Side-chain substitutions in a minibinder against a Priestia DUF1433 protein

The target was a DUF1433 domain-containing protein from Priestia.

Target sequence: MSDQELAEQHGKKMKPAIKKLLKEQDINHFITSIHFEDDIYINPMGHIIVDGYVNNDPKYSFSADLLMTSKEVGSLSTSPELSEKFIDKDEEARLLKEAEEEDKQNSGK

Starting binder sequence: DSKYLINNALNTMRHLNRIKKSGKKDEATEKEEKRLERKLMTLLKEMKKKKVPIPKKEKALMKKLMKGIDNEALKEAIKAVLA

Folding the sequences together gives this model.
């Protein structure tokens, strides 16, 4: 079995783990469907790459980086558009307000 | 590319903060925390190597979120990209 065939087999096995990580990040329940691209490939570093997108919209894309020797997802990254959907907006507003108050104390504006 | 790196780093920092707030210490949570720390370190090293400019809003968020991260090596890497 070729390295590419082994990578495809491993990438397919790892789809449930990728879904689990996406759902763990999805604190706002934005994701309604997950699509995996058919093209599973090996990057120049020798890592298996599984790409996909959510909600039938390729703008909401993700990329999982896997090692052949590991039963874990090494890294899961998301497009800026998808990453934005994972933000707790109330927490972000609070953090930015706190940062603004700190700037006022330092600048005397 | 820069936006990709910044947004993924911020989301990773948010996730690490959620883990800390949860107070969970079980094996599954510790394993996930270690995975996230490795991901964040990789992102920060790439951001430093490429000298990614970080807008004022995102810098402020990173400074606030850094306070919830206990790993000293990660804190130093965050400071390096904010410098």
């Amino acid at each position: 079995m070729s390295d590419q065939e082994l990578a495809e087999q491993h990438g397919k096995k790892m789809k449930p783990a990728i879904k689990k990580l996406l759902k763990e990040q999805d604190i706002n329940h934005f994701i309604t469907s997950i699509h995996f691209e058919d093209d599973i490939y090996i990057n120049p570093m020798g890592h298996i790459i599984v790409d996909g997108y959510v909600n039938n919209d390729p703008k909401y894309s993700f990329s999982a980086d896997l090692l052949m020797t590991s039963k874990e997802v090494g890294s899961l990254s998301t497009s800026p558009e998808l990453s934005e959907k994972f933000i707790d907006k109330d927490e972000e507003a609070r953090l930015l307000k706190e940062a603004e108050e700190e700037d006022k104390q330092n600048s005397g504006k | 590319d820069s936006k990709y790196l910044i947004n993924n780093a911020l989301n990773t920092m948010r996730h690490l903060n959620r883990i800390k707030k949860s107070g969970k210490k079980d094996e599954a949570t510790e394993k996930e925390e270690k995975r996230l720390e490795r991901k964040l370190m990789t992102l920060l090293k790439e951001m430093k190597k490429k000298k990614v400019p970080i807008p004022k809003k995102e810098k402020a968020l990173m400074k606030k979120l850094m306070k919830g991260i206990d790993n000293e090596a990660l804190k130093e890497a965050i400071k390096a990209v904010l410098a």

All structures were computed, and every binding outcome is a prediction drawn from a modelled interface rather than a measurement.

Candidate 1 carried His15→Gln in the binder's first helix, where histidine had only grazed target Gln25. It came out ahead of the starting design in predicted binding and became the parent. Gln15 packed against Gln25, and binder Asn11 moved its hydrogen bond from the target's Ser83 backbone to Gln25. The flexible amide may have fitted this polar neighbour better than the ring did.

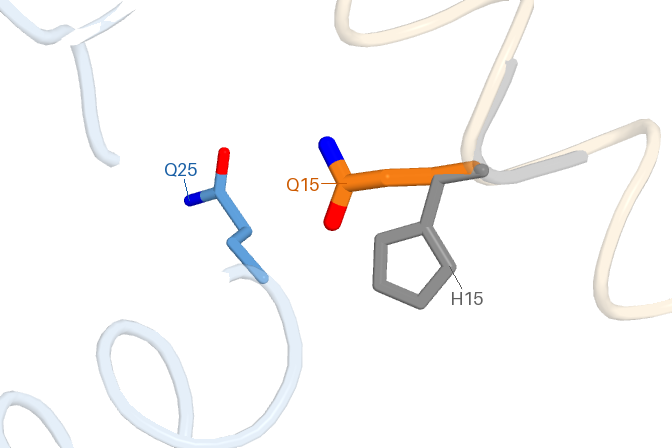
His15→Gln beside target Gln25, with the old side chain in gray, the new one in orange and the target in blue. Each close-up shows one of several predicted models, with close polar atoms joined by dashes; the discussion ignores those that don't recur across predictions.

Candidate 2 combined Arg18→Val, Lys57→Ile and Lys64→Ile. Arg18 had lain against target Ile27 and hydrogen-bonded to the Phe86 backbone. In the third helix, Lys57 had contacted target Leu96, while Lys64 had packed on Leu95 and Glu98 and formed salt bridges with Glu98 and Glu102. Predicted binding showed a large decrease. Val18 made no lasting contact, Ile57 scarcely reached Leu96, and Ile64 touched Leu95, Glu98, Ala99 and Glu102 without salt bridges. Lost reach and positive charge may have contributed, but no substitution was isolated.

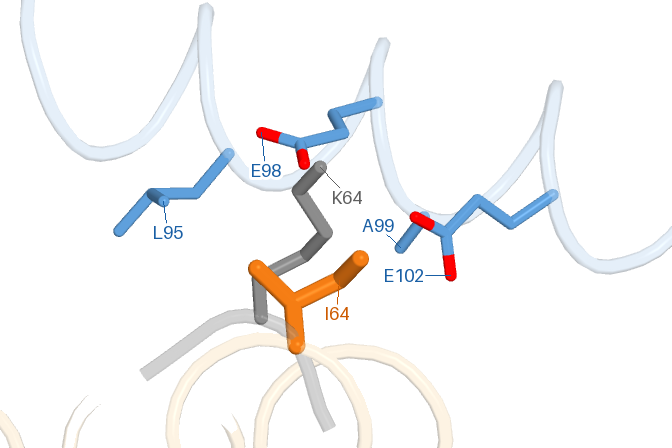
Lys64→Ile with target Leu95, Glu98, Ala99 and Glu102.

Candidate 3 introduced Asn11→Gln at a first-helix position that hydrogen-bonded to target Gln25. The substitution was predicted to be binding-neutral and was not retained. The longer amide kept that bond and reached target Phe86, an addition apparently too small to matter here.

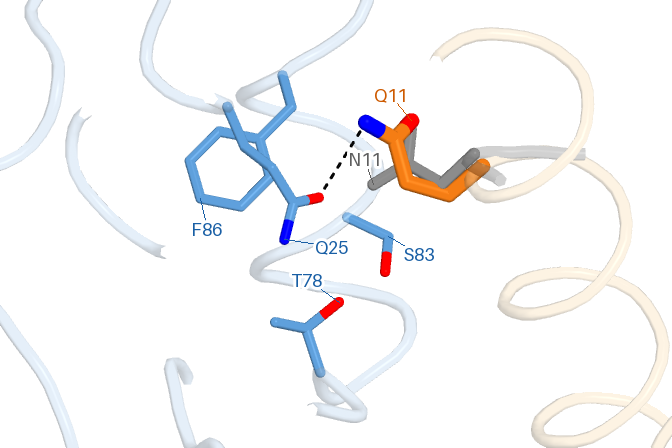
Asn11→Gln with target Gln25, Thr78, Ser83 and Phe86.

Candidate 4 made Lys64→Gln alone, replacing the lysine that lay on target Leu95 and paired with Glu98 and Glu102. The prediction was that binding improved, and this became the parent. Gln64 packed on Leu95, Glu98 and Ala99 and hydrogen-bonded to Glu102, while binder Asn11 returned from Gln25 to the Ser83 backbone. The salt bridges appeared dispensable, although the contacts did not clearly explain the gain.

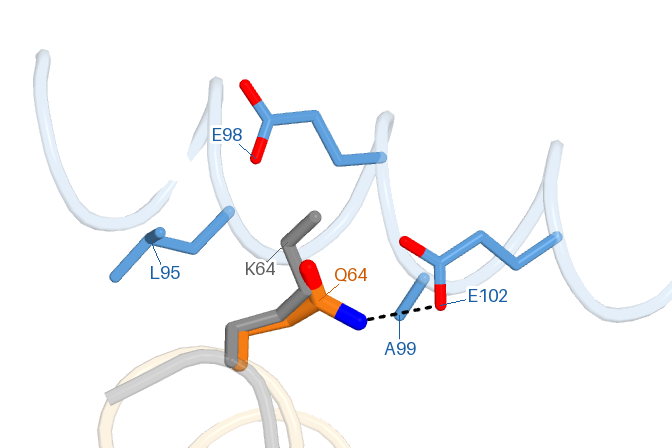
Lys64→Gln with target Leu95, Glu98, Ala99 and Glu102.

Candidate 5 combined Lys3→Phe, Arg35→Leu and Leu65→Ile, one in each helix. The original residues had packed against target Pro80, Leu21 and Leu95, respectively. The parent remained by far the better predicted binder. Phe3 and Ile65 kept their partners, but Leu35 left Leu21 and only brushed Glu72 and Val73. Binder Lys57 also lost a salt bridge to target Glu92. Shortening residue 35 or moving the branch point of residue 65 could have disturbed the fit, and Phe3 could not be excluded.

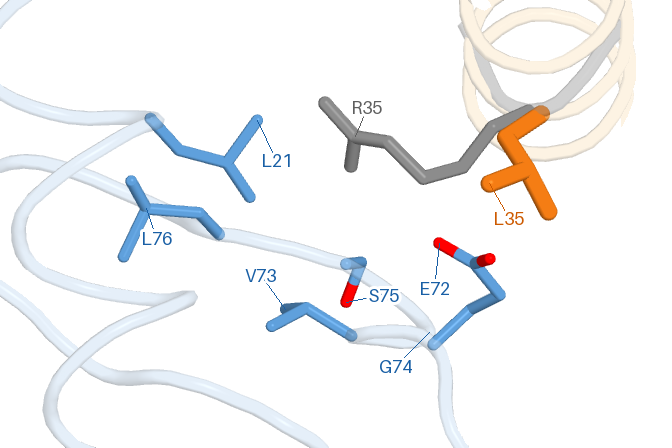
Arg35→Leu with target Leu21 and the stretch from Glu72 to Leu76.

Candidate 6 carried Asn7→Ala, Asn11→Gln and Lys39→Gln. Asn7 had made marginal contact with target Pro80 and Ser83, Asn11 had hydrogen-bonded to Ser83, and Lys39, in the second helix, had bonded to the Leu76 backbone. The candidate came out ahead in predicted binding and became the parent. Ala7 packed on Pro80, which binder Lys3 no longer contacted. Gln11 bonded to Gln25 and touched Phe86, and Gln39 kept the Leu76 bond while adding contact with Ser75. A small methyl group plausibly suited the proline ring, but the gain could be assigned only to the set, and Gln11 alone had been neutral in an earlier parent.

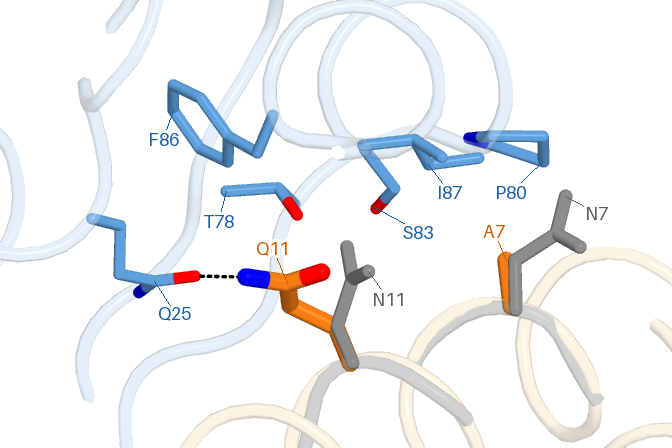
Asn11→Gln and Asn7→Ala with target Gln25, Thr78, Pro80, Ser83, Phe86 and Ile87.

Candidate 7 introduced Ala60→Val in the third helix, where alanine had just reached target Leu96 and Ala99. Predicted binding showed essentially no change, and the parent was kept. Val60 packed on Leu96 and binder Arg35 gained contact with Gly74, but binder Gln64 lost its Glu98 contact and Glu102 hydrogen bond. These effects may have cancelled.

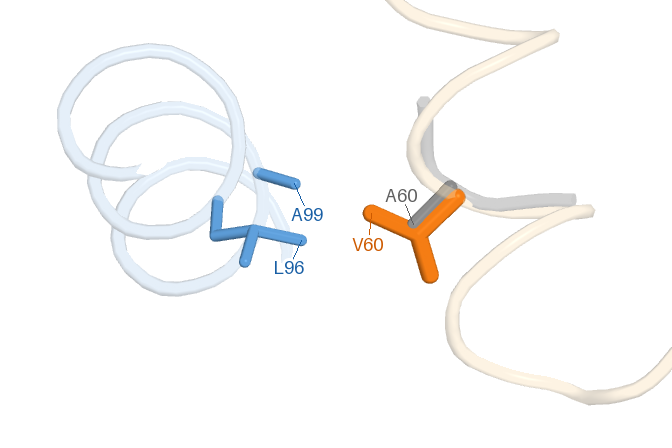
Ala60→Val with target Leu96 and Ala99.

Candidate 8 made Gln64→Glu, replacing the amide that packed on target Leu95, Glu98 and Ala99 and bonded to Glu102. It was binding-neutral in the model and was set aside. Glu64 preserved the packing but placed negative charge near Glu98 and Glu102. This tolerance suggested that charge mattered little at this position.

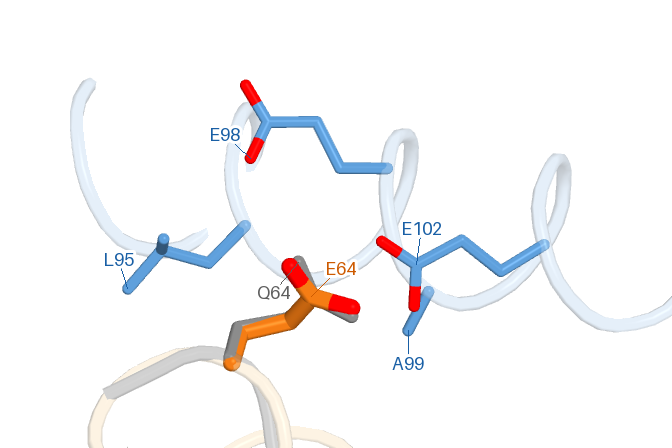
Gln64→Glu with target Leu95, Glu98, Ala99 and Glu102.

Candidate 9 combined Arg35→His, Gln64→Arg and Leu65→Met. Arg35 had loosely skirted target Leu21 and Val73 through Leu76, Gln64 had spanned Leu95, Glu98, Ala99 and Glu102, and Leu65 had rested on Leu95. The prediction was that binding deteriorated sharply. Yet His35 bonded to the Val73 backbone and touched Gly74, Arg64 formed salt bridges with both glutamates, and Met65 still met Leu95. The contacts did not explain the loss. Candidate 5 had also altered positions 35 and 65, which cast suspicion on them without establishing either as the cause.

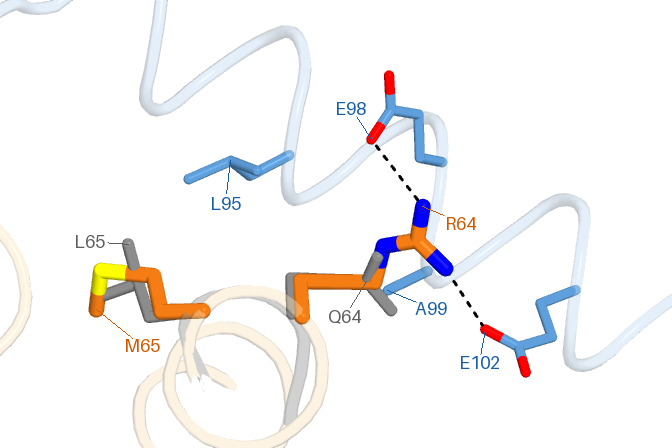
Gln64→Arg and Leu65→Met with target Leu95, Glu98, Ala99 and Glu102.

Candidate 10 introduced Tyr4→Gln in the first helix. The tyrosine had hydrogen-bonded to target Ser77 and packed on Ser77 and Ser79. The candidate only matched the parent as a predicted binder and was not adopted. Gln4 lay against Thr78 and Pro80 instead, which may have compensated for the lost ring contacts.

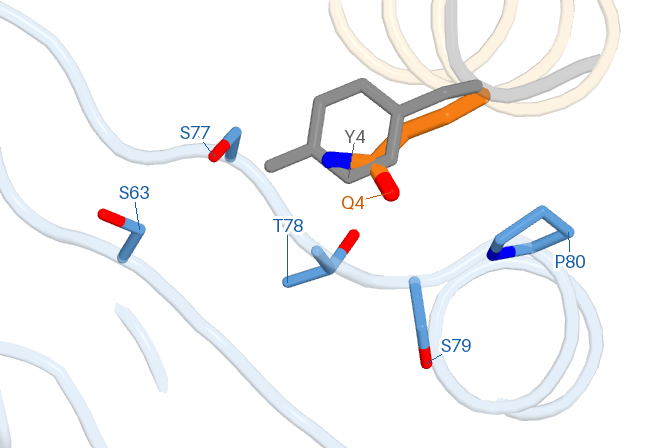
Tyr4→Gln with target Ser63 and Ser77 through Pro80.

Candidate 11 carried Gln64→Met, removing the amide that bonded to target Glu102 and lay along Leu95, Glu98 and Ala99. It came out level with the parent in predicted binding and was not kept. Met64 packed against all four residues, suggesting that a long side chain could serve without the hydrogen bond.

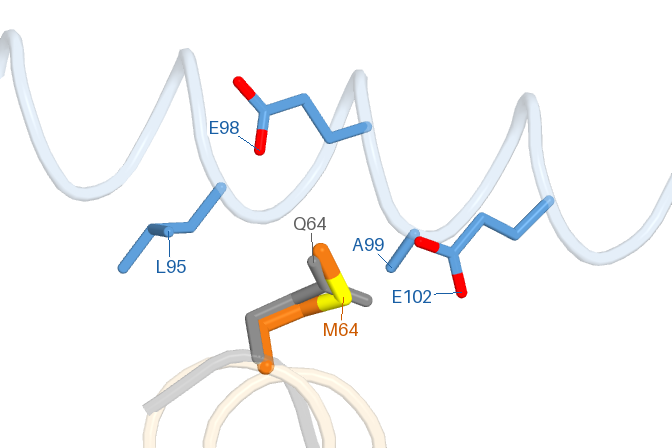
Gln64→Met with target Leu95, Glu98, Ala99 and Glu102.

Candidate 12 made Gln39→Thr, where glutamine had contacted target Ser75 and bonded to the Leu76 backbone. No appreciable change in binding was predicted, and the parent stood. The shorter threonine only grazed Gly74 and Ser75, while binder Arg35 settled against Gly74. The backbone bond therefore seemed inessential.

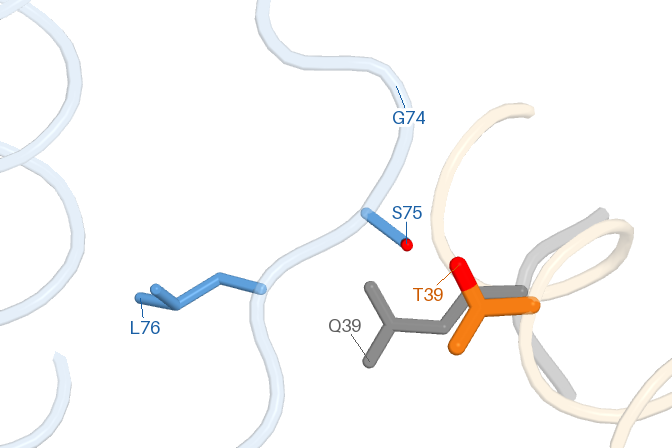
Gln39→Thr with target Gly74, Ser75 and Leu76.

Candidate 13 introduced Lys67→His, replacing a third-helix lysine that formed a salt bridge with target Glu102. It was predicted to be binding-neutral and was not carried forward. His67 hydrogen-bonded to the same glutamate, and binder Arg35 again touched Gly74. A hydrogen bond apparently sufficed in place of the ion pair.

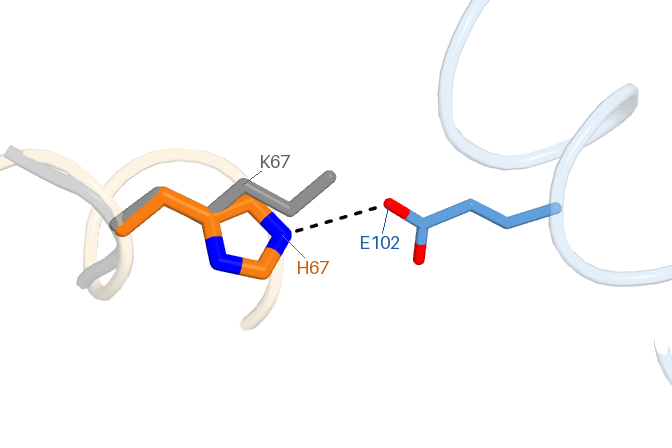
Lys67→His with target Glu102.

Candidate 14 restored the starting residue through Gln64→Lys, giving up glutamine's contacts along target Leu95, Glu98, Ala99 and Glu102. Predicted binding held steady, and glutamine was retained. Lys64 regained both salt bridges but did not pack on Ala99, and binder Lys57 lost its bridge to Glu92. The earlier advantage of glutamine may thus have depended on the surrounding sequence.

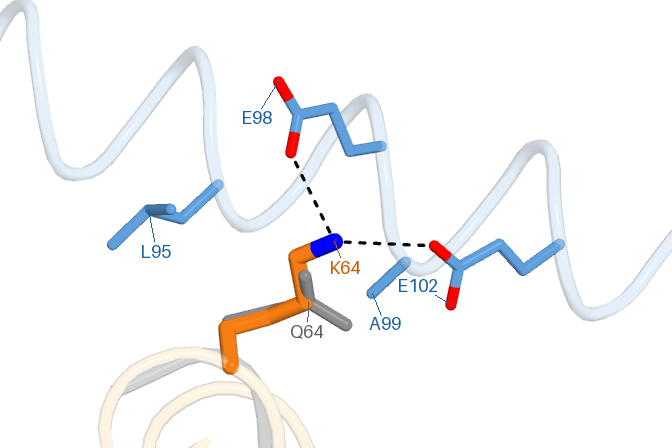
Gln64→Lys with target Leu95, Glu98, Ala99 and Glu102.

Candidate 15 carried Gln39→Asn, shortening the side chain that met target Ser75 and the Leu76 backbone. It matched the parent as a predicted binder and did not replace it. Asn39 kept the Ser75 contact and bonded to the Gly74 backbone instead, suggesting that this strand offered interchangeable partners.

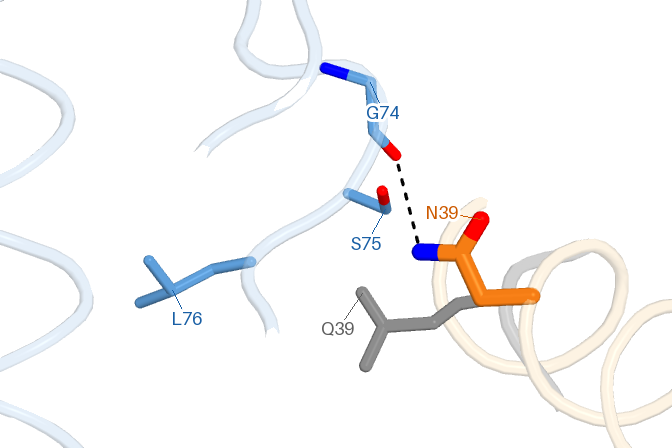
Gln39→Asn with target Gly74, Ser75 and Leu76.

Candidate 16 combined Tyr4→Glu, Gln15→Lys and Glu32→Val. Tyr4 had engaged target Ser77 and Ser79, Gln15 had packed on Gln25, and Glu32, in the second helix, had sat near the like-charged Glu24. The candidate came out behind the parent in predicted binding. Glu4 touched only Pro80, Lys15 kept its packing and added a hydrogen bond to Gln25, and Val32 made no lasting contact. Binder Ala7 and Gln11 lost their packing on Pro80 and Phe86. A less snug first helix may have outweighed any relief of repulsion, although no substitution could be singled out.

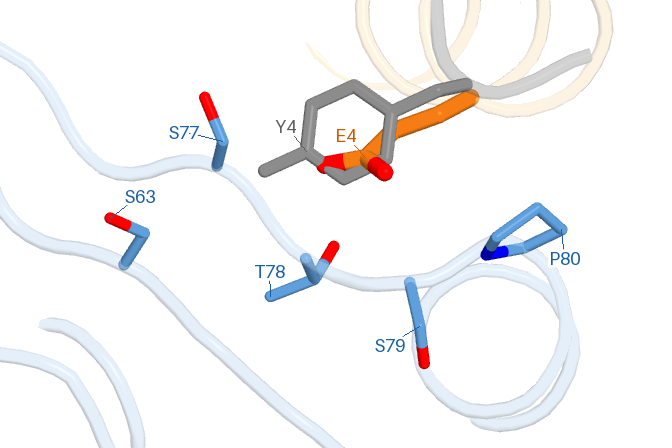
Tyr4→Glu with target Ser63 and Ser77 through Pro80.

The best design overall was candidate 6, which carried Asn7→Ala, Asn11→Gln, His15→Gln, Lys39→Gln and Lys64→Gln. It was predicted to bind far better than the starting design, and its interface was modelled with confidence.

Final binder sequence: DSKYLIANALQTMRQLNRIKKSGKKDEATEKEEKRLERQLMTLLKEMKKKKVPIPKKEKALMKQLMKGIDNEALKEAIKAVLA

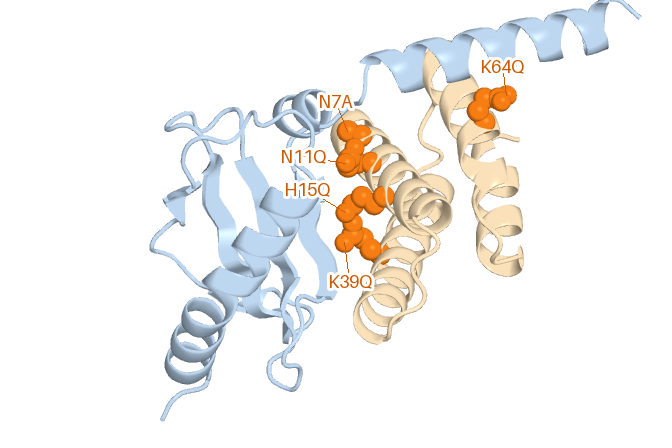
The final complex, with the target in pale blue, the binder in pale orange and side chains that differ from the start as orange spheres.

The predictions favored a first helix with a small residue at position 7 against target Pro80 and glutamines at 11 and 15 against Gln25, though only Gln15 gave a gain alone. Binder Tyr4 and Asn8 engaged target Ser77 to Ser79, with glutamine also acceptable at 4, while the long Arg14 and Arg18 reached Ile87, Glu92 and Ile27. In the second helix, Lys31 paired with target Glu72, and position 39 accepted several neutral polar residues beside Ser75. In the third, Leu61 and Leu65 covered target Leu95, with Leu61 also on Leu96, and Lys57 paired with Glu92. Position 64 accepted glutamine, glutamate, methionine or lysine, suggesting that length mattered more than charge, and position 67 accepted either lysine or histidine opposite Glu102.

The predictions disfavored placing branched hydrophobic residues at 18, 57 and 64 together, the sets that replaced both Arg35 and Leu65, and the combination of Glu4, Lys15 and Val32. Each of these warnings applied to a group of substitutions. Additional salt bridges to target Glu98 and Glu102 offered no predicted advantage.